Side-chain edits to a nanobody modelled against a peptidyl-prolyl isomerase

The target was a peptidyl-prolyl cis-trans isomerase, an enzyme that speeds rotation about peptide bonds preceding proline. The site comprised a helix, neighbouring loops and the N-terminus.

Target sequence: MTMTATLHTSKGDIKINLFPDQAPKTVANFAGLAEGTIEWTDPKTREKSSESLYAGTVFHRVIDGFMIQGGDPLGTGTGGPGFKFADEFHPELSFDRPYLLAMANSGPSTNGSQFFVTTAATTWLNFKHTIFGEVADQESRDVVDAIGTTKVGPGDRPAEPITINSVTITRD

Starting nanobody: QVQLQESGGGLVQAGGSLRLSCAASGSVSSLNFMGWYRQAPGKQREFVAISGSTLTFYAGSVKGRFTISRDNAKNTVYLQMNSLEPEDTAVYYCNVDNFGKDYWGQGTQVTVSA

In silico complex, binder last:
């Protein structure tokens, strides 16, 4: 089975090949939050939601030469979907190259909704963050780089908001 | 803590069917995912199928042949395995994820003869 995510951002589309065989829980969670097929707790309202979590979120933390991070319904880096799940490290996946999609966390097995896309090899993250996809094509890598080199302010926050308008999941 | 009880493994000829079950007990009110993994001799454990609250997900090698289902009232997950092939021979492990805590069953042997 082939699964692809397209992040429709204010800077352009980022197409990502997902790794459903290597990180099945992570891929299922990401796709479900993207499509609104998983119930989550909205940290703004503290109510259950089945709307797309990622629609309207921002890349709230961007570090040139490292990664771009988003997927927080609060837009601050402190939010999540109101649940967590286990890490999925695969021995064949490592941060040995840029443009990998991985889960942000606050320690072992604290995966929620936040994710990042690397712009460099980041091997010190090996076996600390679940890798669950890679950027699919050069057009998409160019968009990631445009986001990754944007002007930032305090806390590495983009000076002008960069929004994920929606996420489309394609299954073959 | 969560305790897992697997059953349903065995020996079957190629083309046959088996149904695995796994009952979870203990602190079961918050199971995020229930699923199945398998490990053939000399190979790494691999994903087979998972069931979340509203979604199911299959490894590419078993899609169309295997069906995962879940009885939430009994906290039990099932794997219906049809059109079995010798390459499906493995120990099958039940797995549950309870808010980031992984629990694993002891495994049940499935052997598919040519």

All structures and binding outcomes were predicted from computer-generated interfaces, and none was measured. Numbering ran sequentially along each chain, without an antibody scheme. Every edit was made to the binder and compared with the running best, initially the starting nanobody.

Round 1 introduced G100F in CDR3, where the glycine had grazed target K84, F85, A86 and S109. Following this edit, predicted binding was far weaker. No reliable pose emerged, possibly because the loop had no room for a ring or needed glycine's backbone freedom.

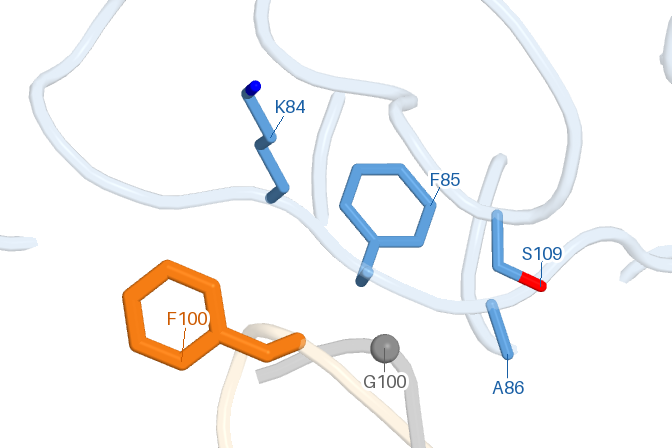
G100F beside target K84, F85, A86 and S109, with the old side chain gray, the new one orange and target residues blue. Only one of the repeated predictions is pictured each time, with dashes for its possible hydrogen bonds; the text counts only contacts that most of the models share.

Round 2 tested F99Y, at a CDR3 phenylalanine lightly touching target F83 and K84. Once it was introduced, the modelled interaction remained about as strong, and the edit was not kept. The tyrosine only brushed target K84, and binder F57 lost target V27. The hydroxyl apparently found no useful partner.

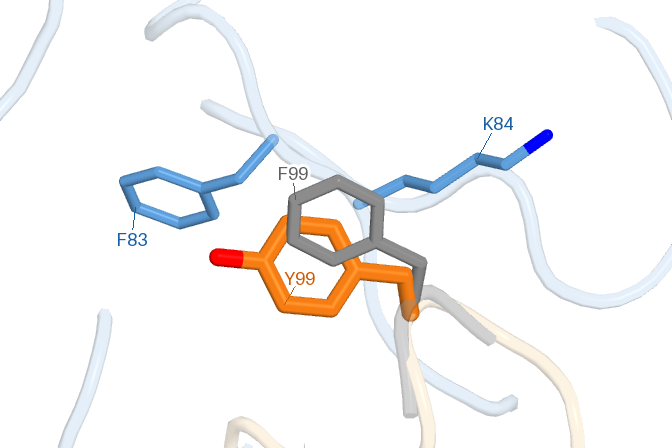
F99Y with target F83 and K84.

Round 3 tried G100D at the glycine bordering target K84–A86 and S109. Our calculations indicated that it strongly disfavored complex formation. The aspartate merely skimmed target K84 and S109. Although binder F99 gained packing on K84, binder N32 lost its hydrogen bond to that residue's backbone and binder F33 left target K25, suggesting that even a modest side chain disturbed the fit.

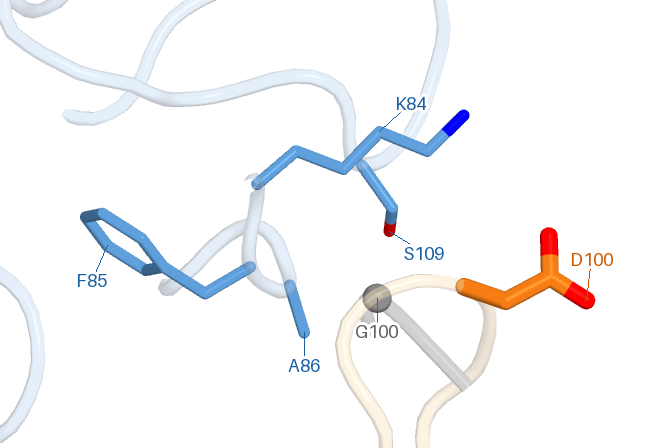
G100D with target K84, F85, A86 and S109.

Round 4 combined F33L and D102T. In CDR1, F33 had rested against target K25 and F85, while D102 in CDR3 formed a salt bridge with K25. The predicted binding outlook was strongly negative, with no dependable pose. Lost aromatic packing may have contributed, but the edits could not be separated.

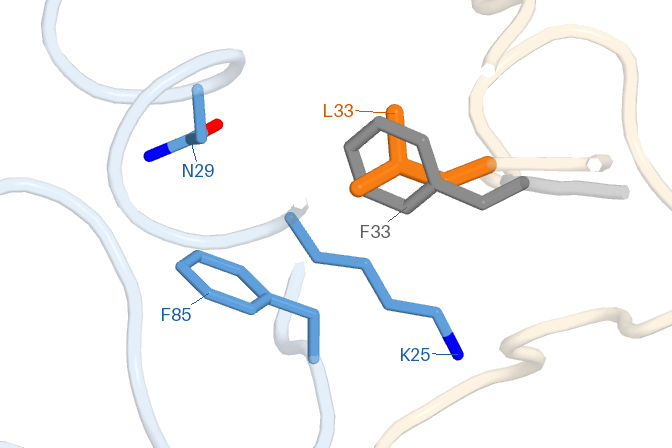
F33L with target K25, N29 and F85.

Round 5 made F57G in CDR2, removing a ring that lay across target M3, P20, P24, V27 and A28. The resulting binder was predicted to bind far more weakly. It could not be placed with confidence, probably because glycine left this hydrophobic patch uncovered.

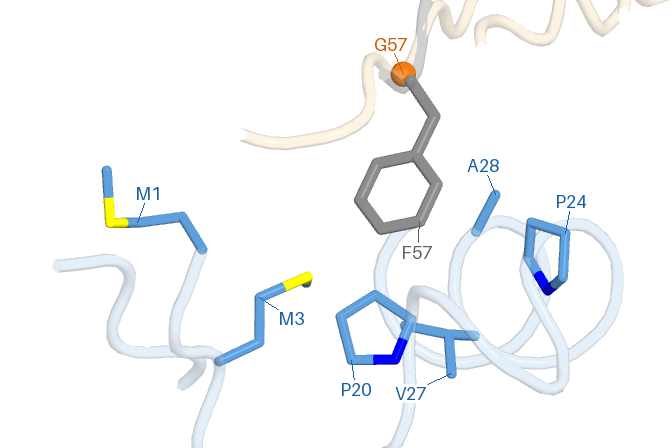
F57G with target M3, P20, P24, V27 and A28.

Round 6 replaced the same patch-covering ring through F57E. With glutamate present, the modelled interaction weakened sharply. Again no reliable pose formed, consistent with the cost of pressing a charge against nonpolar side chains.

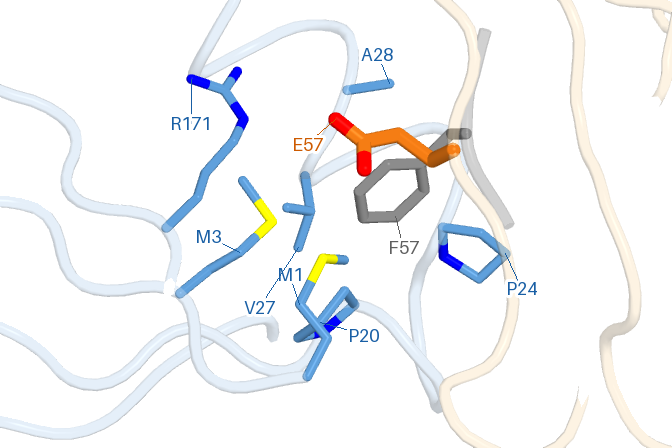
F57E with target M3, P20, P24, V27, A28 and R171.

Round 7 paired N32T with F57D, altering both the CDR1 hydrogen bond to the target K84 backbone and the ring on the hydrophobic patch. Calculations indicated that the pair strongly disfavored binding, and the pose was uncertain. Aspartate plausibly shared glutamate's problem, although the effect of N32T was unresolved.

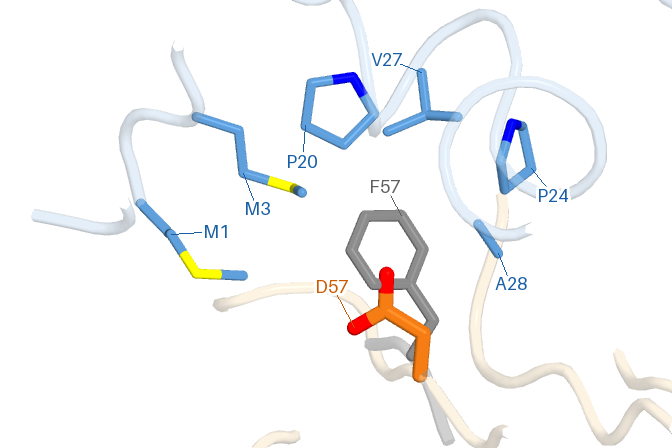
F57D with target M3, P20, P24, V27 and A28.

Round 8 tested F57L, again at the ring spanning target M3, P20, P24, V27 and A28. The predicted outlook was positive, and this variant became the running best. Leucine packed against target P24 and A28. It preserved the nonpolar character and perhaps fitted more comfortably than a rigid ring, despite covering less of the patch.

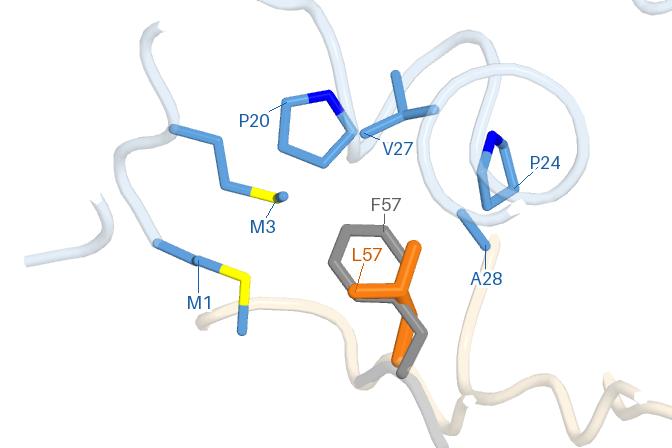
F57L with target M3, P20, P24, V27 and A28.

Round 9 combined T54G and G100W. In CDR2, T54 had hydrogen-bonded to the target T37 backbone, while G100 lay lightly against target K84–A86 and S109. Following these edits, predicted binding was far weaker. Neither new residue held a stable contact. Binder L57 shifted from target A28 to P20, and binder F33 and S53 picked up target A28 and I38, respectively. Either the lost bond or the added bulk could have displaced the binder.

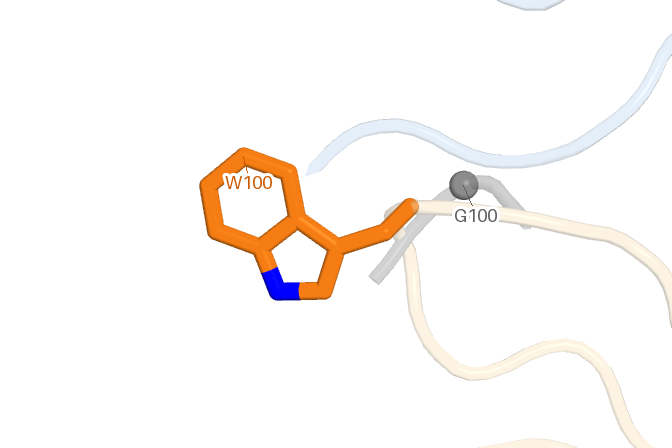
G100W, with the old binder laid onto the new pose and no target residue near enough to draw.

Round 10 introduced D102L at the aspartate salt-bridged to target K25. The modelled interaction strengthened, and the edit joined F57L in the running best. Leucine packed on target A86 and binder L57 reached target M1, while binder N95 lost its hydrogen bond to target K25 and binder Q44 left target P91. With binder D97 already pairing with K25, nonpolar contact may have been worth more than another charge.

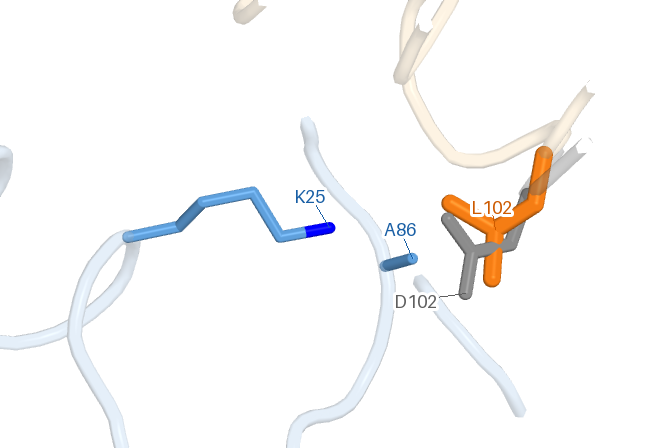
D102L with target K25 and A86.

Round 11 revisited F99Y, with the phenylalanine now packed against target F83. Calculations indicated that it disfavored complex formation, and it was dropped. Tyrosine retained that contact and binder L31 also reached F83, so the contacts did not explain the decline.

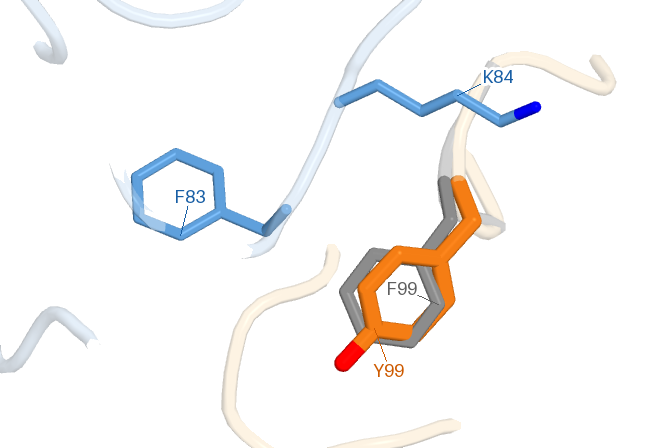
F99Y with target F83 and K84.

Round 12 tried L57S, where leucine now touched target M1, P20 and P24. The predicted outlook was strongly negative. Serine made no lasting contact, reinforcing the inference that this patch needed a sizeable hydrophobic partner.

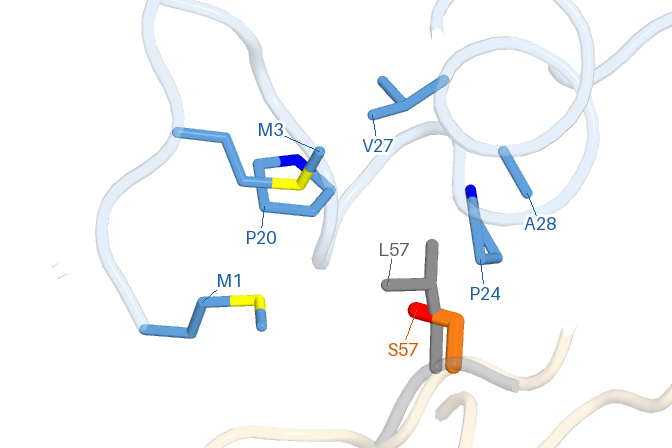
L57S with target M1, P20, P24 and neighbouring residues.

Round 13 made S53A, at a CDR2 serine just reaching target I38. Following the edit, predicted binding was weaker. Alanine had no persistent contact. The hydroxyl may have helped organize the loop, though so faint an original contact explained little.

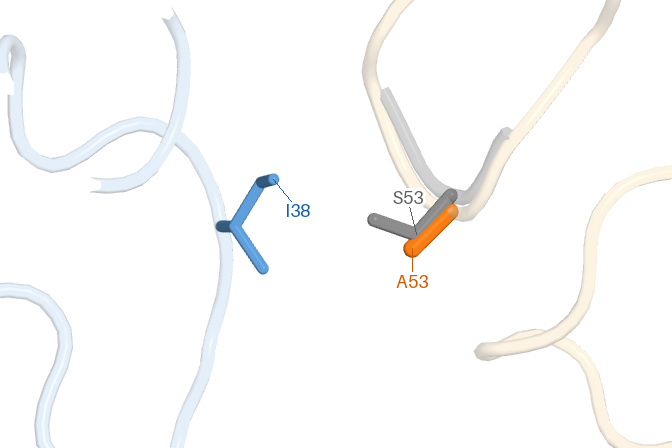
S53A with target I38.

Round 14 combined G52R and L55A in CDR2. G52 had no consistent target contact, whereas L55 packed against target A28, G32 and I38. Once both were introduced, the modelled interaction strengthened, giving a new running best. R52 lay against target I38 and F83, and A55 packed on target T37 and I38, forming a backbone-to-backbone hydrogen bond with T37. Binder S53 gained packing on target I38 and a hydrogen bond to the target E39 backbone, and binder F33 reached target N29. The smaller alanine may have let the loop approach while arginine's long chain added surface, but neither was tested alone.

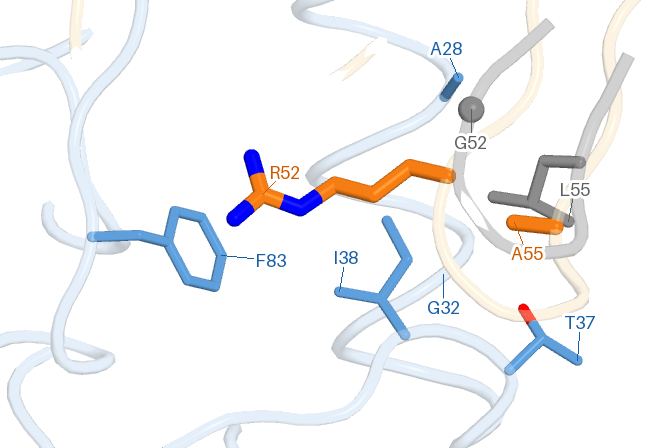
L55A and G52R with target A28, G32, T37, I38 and F83.

Round 15 paired A55G with L102F, changing the alanine against target T37 and I38 and the leucine against target A86. Calculations indicated that the pair strongly disfavored binding. No trustworthy pose resulted; a looser CDR2, crowding by the ring, or both could have been responsible.

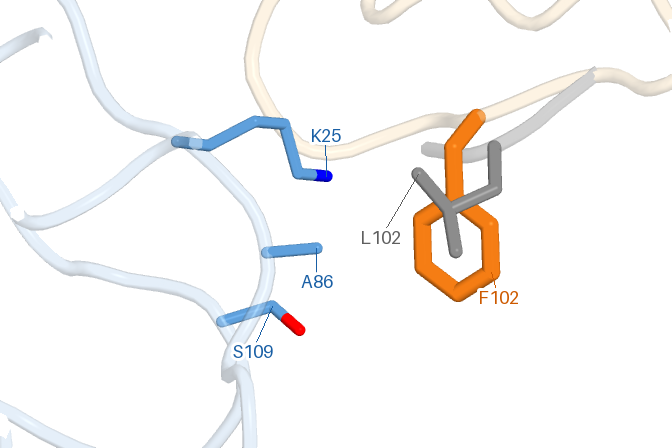
L102F with target K25, A86 and S109, the variant laid onto the earlier design's pose.

Round 16 tested G100V, at the glycine still skirting target K84–A86 and S109. The predicted outlook was strongly negative. Valine made no stable contact, binder S53 lost target I38 and E39, and binder F33 lost target N29. New hydrogen bonds from binder R52 and G60 to target N29 and D21, respectively, and packing of binder F99 on target F85 did not compensate. As with the other replacements here, a side chain seemed to upset the binder's seating.

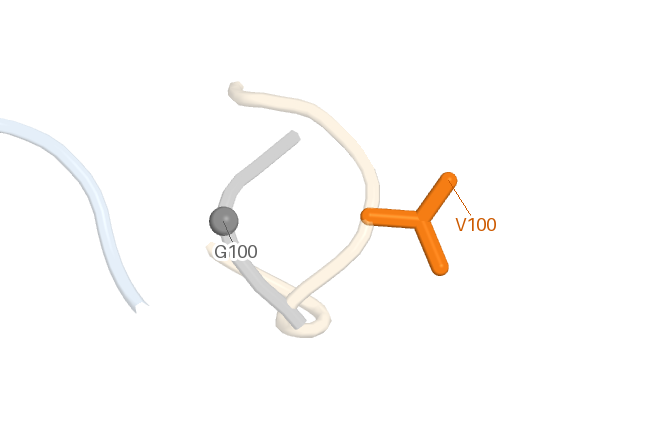
G100V, with the old binder laid onto the new pose and no target residue close enough to show.

The best design overall came from round 14 and carried G52R, L55A, F57L and D102L. Its interface was modelled with confidence, and its predicted binding was far better than the starting nanobody's.

Final nanobody: QVQLQESGGGLVQAGGSLRLSCAASGSVSSLNFMGWYRQAPGKQREFVAISRSTATLYAGSVKGRFTISRDNAKNTVYLQMNSLEPEDTAVYYCNVDNFGKLYWGQGTQVTVSA

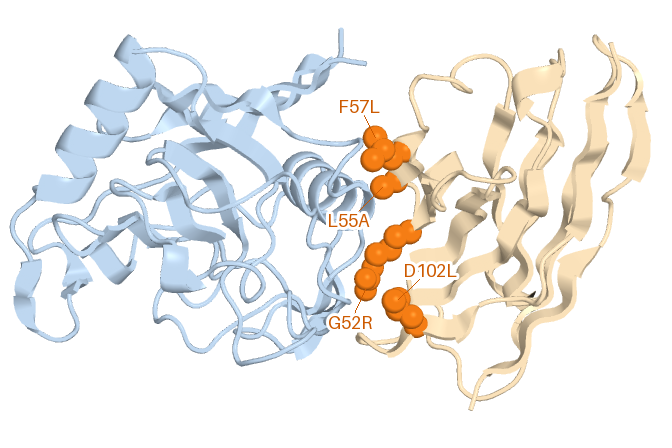
The final complex, with the target pale blue, the binder pale orange and side chains differing from the start as orange spheres.

The predictions favored a sizeable hydrophobic side chain, best leucine among those tried, at binder position 57 against target P24 and A28. They also favored leucine at 102 against target A86, and binder R52 together with A55, alongside S53 and T54, where CDR2 met target T37–E39 through packing and backbone hydrogen bonds. Binder F33, packed on target K25, N29 and F85, and binder D97, salt-bridged to K25, also carried the modelled interface, though neither was varied alone. The predictions argued against glycine, serine or acidic residues at binder position 57, alanine at 53 and any tested replacement of G100, and gave no reason to prefer tyrosine over phenylalanine at 99.